Mutating a nanobody against a diatom protein

The target was the cyclic nucleotide-binding domain-containing protein from Thalassiosira oceanica.

Target sequence: MVQKRVQKKDADAIYFLGLKHYFGELGLTKDISRVIELFTQAAELGSVKAHHKLGLVYYTGNGVKEDKSRGIHHWQQAAMKGNVESRHILGAAEHDNGNHQLAVQHWMISAKIGEQDSLNCIKELFMEGHATKAQYTEALLGYRDAVEEMKSSQREEAERLGI

Starting nanobody, numbered sequentially along the chain: QVQLAETGGGLVQPGGARTLSCAASESVTSMSAMGWYRQAPGKPRELVAEIFRGGYTDYGDSLKGRFTISRDNAANTVNLQMNNLAPEDTALYYCNAGKEENGELVGYWGQGTQVTVSS

Modelled complex:
């Protein structure tokens, strides 16, 4: 069946339809039940953005009863698929719960991919005495390596293309 | 019911910065989420940034870093700091708020403020 060709394109289209309902029409009720249905379908089809948005909706209770466990589950799914924003926000959620070392663990992962906000959050914890100098140094060096690797890859790609 | 008023738009040079401000007729802390959306001529409306209860944020694709959303409870505003502006950022920028009323999430929109980045 052609419909078995469930691709990222289909998941993205469903996600965008969910966003349209999420924005609401001028005049004015957001249809949150429809939004949740569409984002859930998109997430089941592999939409990382849908997982990320569902995490926000459930964790904060935006139009639904707050369900932090379900919110974290969605963010974990997105982070496992490489979504840097979800990895960063998992660190933020742990920090808000007072779990500073778990927050550093999440932020270390995203900082080492080049996420500057995560590095800054580890720096703040270090300044507050909740992260060690060693943890901040590891995050800083990993961040710098990631940024330098991106610059080197851009130079190599330019050479390959004859620029 | 809830009235939103955007300020801070205008003409700006490439590479410049702007702060948009959204004033609300009710407390910004009573909203479940508030955010900024934009629409350029001939393009669909898109998310710029959103701030949720607890201070959690979401950003449109590739806008995090250049754009920062924040809530100012003392001024009762939600603000959007925009840096390193480029012509592709030219759009009408709208404030949006979601408020839970009688068990439903009700959305409110401002009239929008134009940001134009000259070439």
């Amino acid at each position: 069946m052609v419909q078995k060709r469930v691709q990222k394109k289909d998941a993205d289209a469903i996600y965008f339809l969910g966003l349209k309902h999420y924005f609401g029409e001028l005049g004015l009720t957001k249809d949150i039940s429809r939004v949740i249905e569409l984002f859930t379908q998109a997430a089941e089809l592999g939409s990382v953005k849908a997982h990320h948005k569902l995490g926000l909706v459930y964790y904060t209770g935006n139009g639904v009863k707050e369900d932090k466990s379900r919110g974290i589950h969605h963010w974990q799914q997105a982070a496992m698929k490489g979504n840097v924003e979800s990895r960063h926000i998992l660190g933020a959620a742990e920090h808000d719960n007072g779990n500073h070392q778990l927050a550093v663990q999440h932020w270390m992962i995203s900082a080492k991919i080049g996420e500057q906000d995560s590095l800054n959050c580890i720096k703040e914890l270090f300044m507050e005495g909740h992260a060690t100098k060693a943890q901040y140094t590891e995050a800083l060096l990993g961040y710098r390596d990631a940024v330098e690797e991106m610059k080197s890859s851009q130079r190599e790609e330019a050479e390959r293309l004859g620029i | 019911q809830v009235q939103l008023a955007e300020t801070g738009g205008g003409l700006v040079q490439p590479g410049g910065a702007r702060t948009l401000s959204c004033a609300a007729s009710e407390s910004v802390t009573s909203m479940s989420a508030m955010g900024w959306y934009r629409q350029a001529p001939g393009k669909p409306r898109e998310l710029v940034a959103e701030i949720f209860r607890g201070g959690y944020t979401d950003y449109g694709d590739s806008l995090k870093g250049r754009f920062t959303i924040s809530r100012d409870n003392a001024a009762n505003t939600v603000n959007l700091q925009m840096n390193n502006l480029a012509p592709e950022d030219t759009a009408l920028y709208y404030c949006n708020a979601g408020k839970e009323e009688n068990g439903e999430l009700v959305g409110y929109w401002g009239q929008g403020t134009q940001v134009t980045v000259s070439s």

All structures and binding outcomes here were computed, and none was measured.

1. Consider phenylalanine 52 to leucine in CDR2, which was predicted to leave binding about the same. Leucine packed against the same target residues as the ring had, Leu56, Thr60 and Asn62, suggesting that an aliphatic side chain could also cover this patch. The starting design remained the template for further mutations.

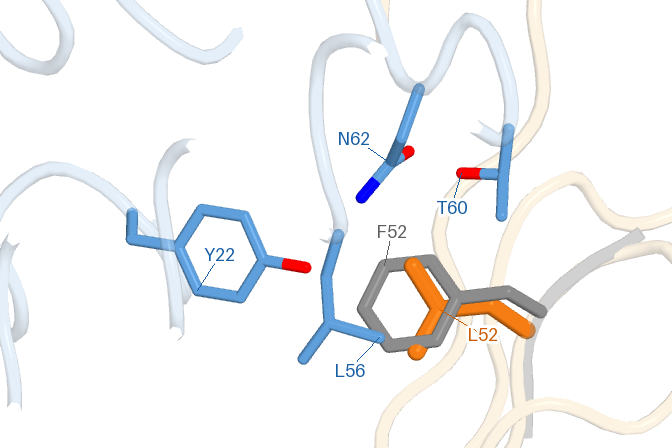
Phenylalanine 52 to leucine near target Tyr22, Leu56, Thr60 and Asn62, with the old side chain gray, the new one orange and target residues blue. Here and below, any dashes link polar atoms that lie close in one sampled model; only those that persist from model to model count as bonds in the text.

2. The glutamate 100 to leucine variant, in CDR3, was predicted to keep roughly the template's affinity. A hydrogen bond to the backbone of target Gly63 gave way to packing on that residue, apparently an even trade. The template kept glutamate.

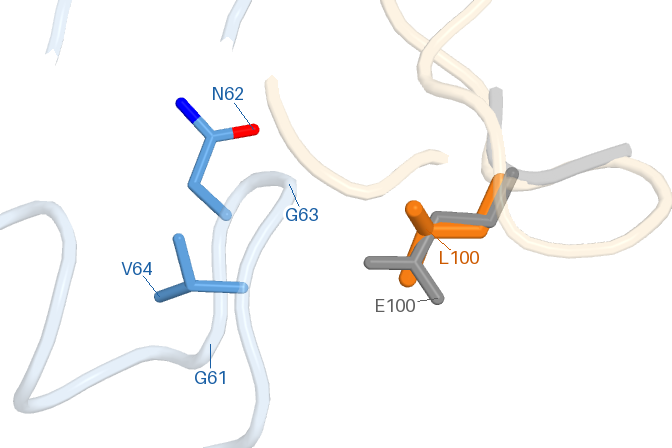
Glutamate 100 to leucine beside target Gly61, Asn62, Gly63 and Val64.

3. Binding was assessed for aspartate 58 to phenylalanine (CDR2) together with glycine 107 to serine (CDR3); the variant was predicted to bind far less strongly and was dropped. It could not be placed reliably on the target. Phenylalanine could not maintain Asp58's salt bridge to target Lys53, but the two mutations' effects could not be separated.

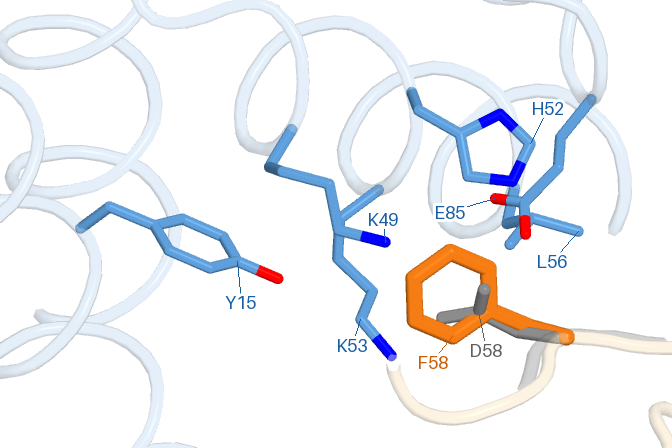
Aspartate 58 to phenylalanine, overlaid on the template's pose near target Lys49, His52, Lys53 and Leu56.

4. Introducing glutamate 50 to isoleucine into CDR2 sharply lowered predicted affinity, leaving no dependable model of the complex. Glu50 had hydrogen-bonded to target Tyr22 and formed a salt bridge with target Lys53. A hydrocarbon side chain could do neither, which probably explained the loss. Glutamate stayed.

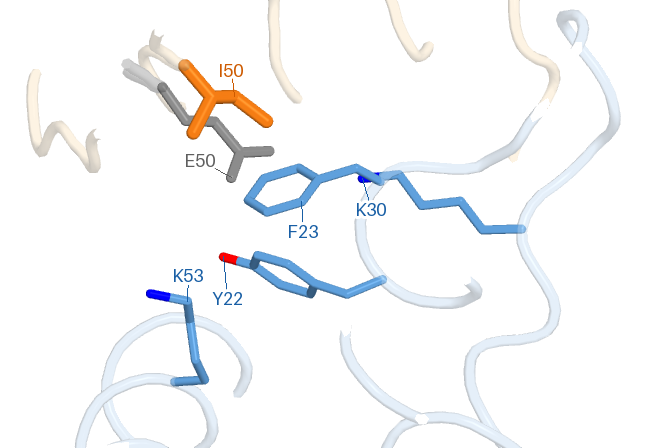
Glutamate 50 to isoleucine near target Tyr22, Phe23, Lys30 and Lys53.

5. Consider glycine 98 to aspartate in CDR3, which was predicted to improve binding. Glycine had only grazed target Lys30, whereas aspartate packed against it and formed a salt bridge. That pairing plausibly outweighed the loss of binder Asn96's hydrogen bond to the same lysine. This variant became the template.

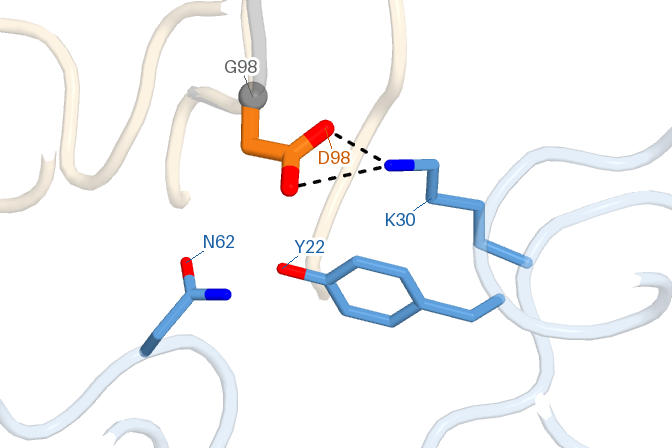
Glycine 98 to aspartate near target Tyr22, Lys30 and Asn62.

6. The arginine 53 to glutamine variant, in CDR2, was predicted to lose much of the template's affinity and was discarded. Both side chains merely brushed target Thr60. In the framework, Leu47 gained packing on target Phe23 while Trp109 lost it, but the contacts did not explain so large a drop.

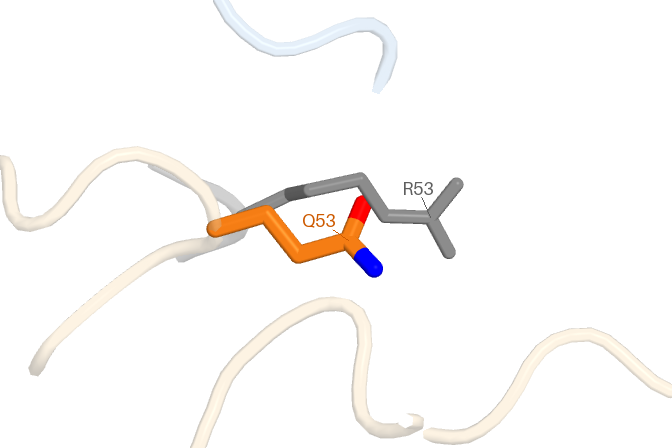
Arginine 53 to glutamine, with no target residue near enough to draw.

7. Binding was assessed for leucine 105 to tyrosine in CDR3; the variant was predicted to bind less strongly than the template. Tyrosine kept leucine's packing on target Asn62 and Gly63 and also reached target Ile32. The ring may have been too bulky here, though the contacts showed no clear cause. It was not kept.

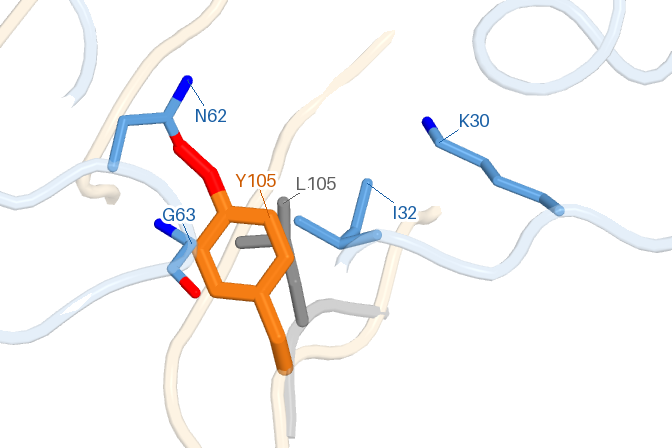
Leucine 105 to tyrosine near target Lys30, Ile32, Asn62 and Gly63.

8. Introducing glycine 107 to aspartate into CDR3 lowered predicted affinity. Aspartate packed on target Lys30, which glycine had scarcely reached, but formed no salt bridge. Partly burying an unpaired charge may have cost more than the contact returned. The template was unchanged.

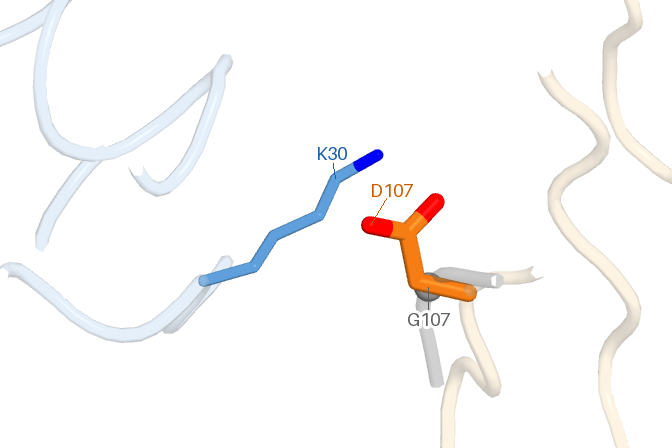
Glycine 107 to aspartate beside target Lys30.

9. Consider glutamate 104 to arginine with glycine 107 to isoleucine, both in CDR3, which together were predicted to improve binding. Neither residue at 104 made a lasting target contact, while Ile107 packed on target Tyr22. Hydrophobic contact with that ring was a plausible cause, but the charge reversal could also have contributed. Both mutations entered the template.

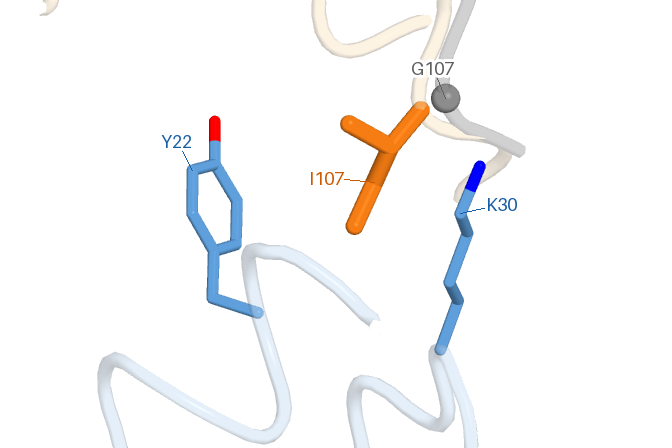
Glycine 107 to isoleucine near target Tyr22 and Lys30.

10. The variant combining phenylalanine 52 to tyrosine (CDR2) and asparagine 96 to tyrosine (CDR3) was predicted to lose a great deal of affinity, and yielded no trustworthy binding arrangement. Phe52 had rested on target Leu56, Thr60 and Asn62, and Asn96 had hydrogen-bonded to target Tyr22. Either larger side chain might have crowded its site. Neither was kept.

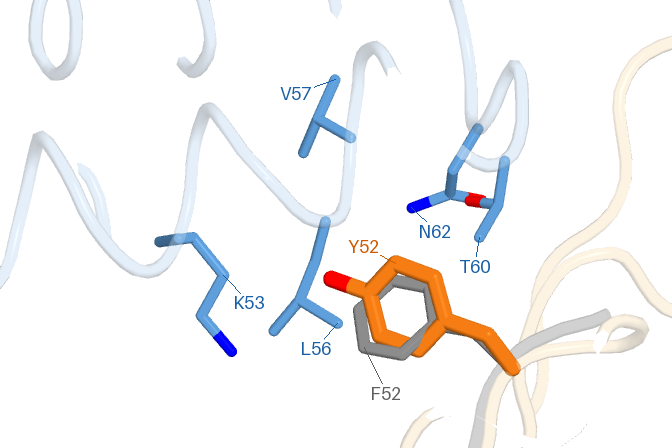
Phenylalanine 52 to tyrosine, overlaid on the template's pose near target Lys53, Leu56, Thr60 and Asn62.

11. Binding was assessed for aspartate 98 to glycine plus isoleucine 107 to serine; this CDR3 variant was predicted to bind far less strongly and was set aside. In the template, both residues packed on target Tyr22, and Asp98 now hydrogen-bonded to it and to target Asn62. Those contacts vanished. Ser107 instead bonded to the target backbone at Phe23, Gly27 and Leu28, apparently a poor exchange, though neither mutation could be blamed alone.

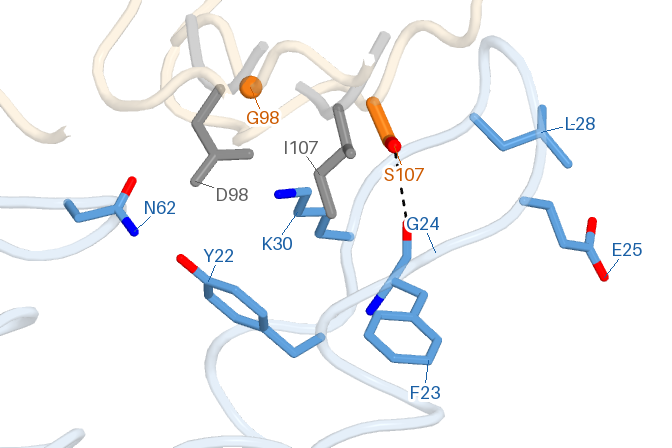
Aspartate 98 to glycine and isoleucine 107 to serine near target Tyr22, Phe23, Leu28, Lys30 and Asn62.

12. Introducing leucine 105 to threonine into CDR3 raised predicted affinity. Threonine gave up packing on target Asn62, kept it on target Ile32 and Gly63, and added a backbone-to-backbone hydrogen bond with Ile32. A small, beta-branched residue may have let the two chains lie closer, consistent with tyrosine's result in step 7. This became the template.

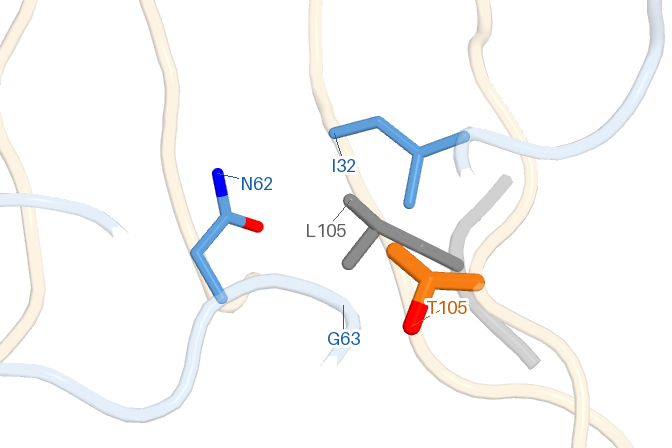
Leucine 105 to threonine near target Ile32, Asn62 and Gly63.

13. Consider serine 32 to glutamate in CDR1, which was predicted to worsen binding. The longer side chain still packed on target Asn62 but swapped serine's hydrogen bond to it for one to the backbone of target Gly63. Binder Tyr37 and Asn96 also lost contact with target Tyr22 while Glu50 gained it, suggesting an unhelpful shift. Serine stayed.

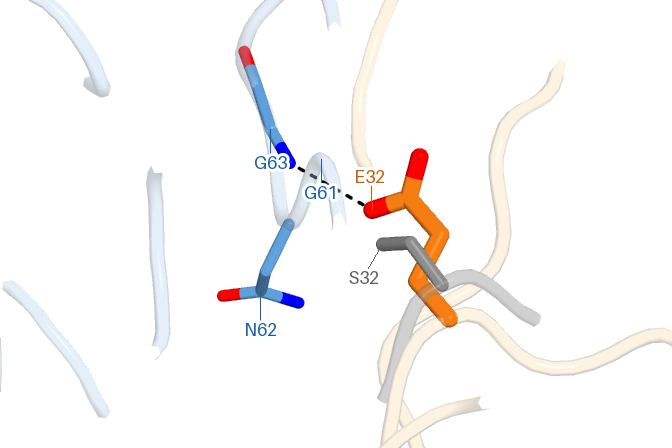
Serine 32 to glutamate beside target Gly61, Asn62 and Gly63.

14. The isoleucine 107 to methionine variant was predicted to lose affinity and was not adopted. Isoleucine had packed on target Tyr22 and Ile32, with a backbone hydrogen bond to target Lys30. Methionine lost these and lay against target Phe23, Gly24 and Lys30, so shape seemed to matter as well as hydrophobicity.

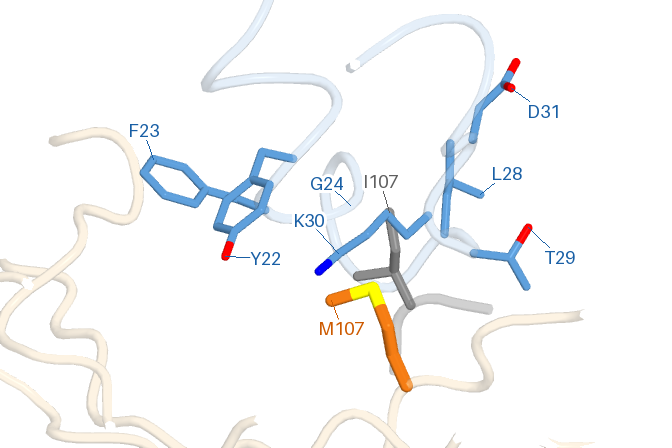
Isoleucine 107 to methionine near target Tyr22, Phe23, Gly24 and Lys30.

15. Binding was assessed for isoleucine 107 to serine alone; the variant was predicted to bind far less strongly, and isoleucine stayed. Serine packed only on target Lys30, and binder Asn96 also lost its hold on target Tyr22. Asp98 regained its salt bridge to Lys30, but this apparently could not replace the packing on Tyr22 and Ile32.

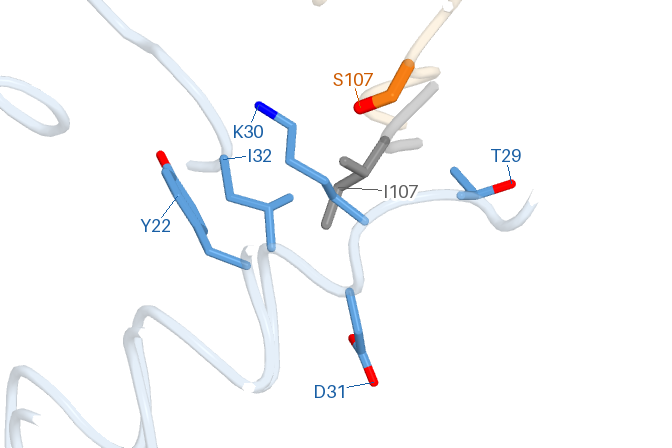
Isoleucine 107 to serine near target Tyr22, Lys30 and Ile32.

The best design came from step 12, carrying glycine 98 to aspartate, glutamate 104 to arginine, leucine 105 to threonine and glycine 107 to isoleucine. It was predicted to bind far better than the start, with a confidently modelled interface.

Final sequence: QVQLAETGGGLVQPGGARTLSCAASESVTSMSAMGWYRQAPGKPRELVAEIFRGGYTDYGDSLKGRFTISRDNAANTVNLQMNNLAPEDTALYYCNADKEENGRTVIYWGQGTQVTVSS

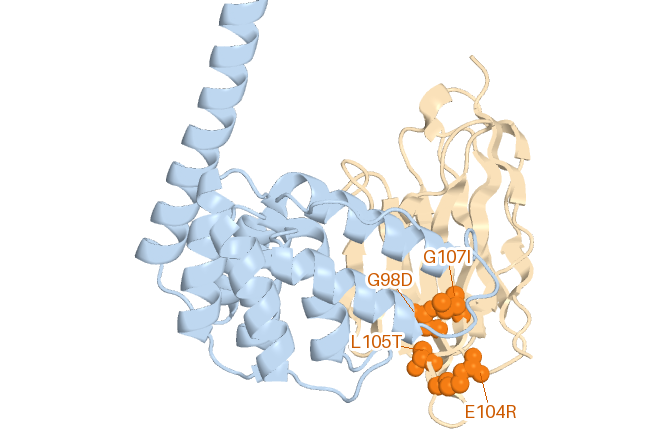
The final complex, with the target pale blue, the binder pale orange and the mutated side chains as orange spheres.

Overall, the predictions favored surrounding target Tyr22 with binder Tyr37, Asn96, Asp98, Ile107 and Trp109, combining hydrophobic packing with hydrogen bonds. They favored a branched hydrophobe at binder position 107 and a compact threonine at 105, with backbone bonds to target Lys30 and Ile32. Binder Glu50 and Asp58 supplied the acids for target Lys53, and phenylalanine or leucine at 52 covered target Leu56 and Thr60. Binder Tyr56, Asp61 and Lys64 also held the modelled interface but were never varied.

The predictions argued against isoleucine at binder position 50, tyrosine at 105, and aspartate, methionine or serine at 107. They also favored keeping a short hydrogen-bonding serine at 32 over glutamate, and arginine at 53 over glutamine, despite that arginine's sparse contacts.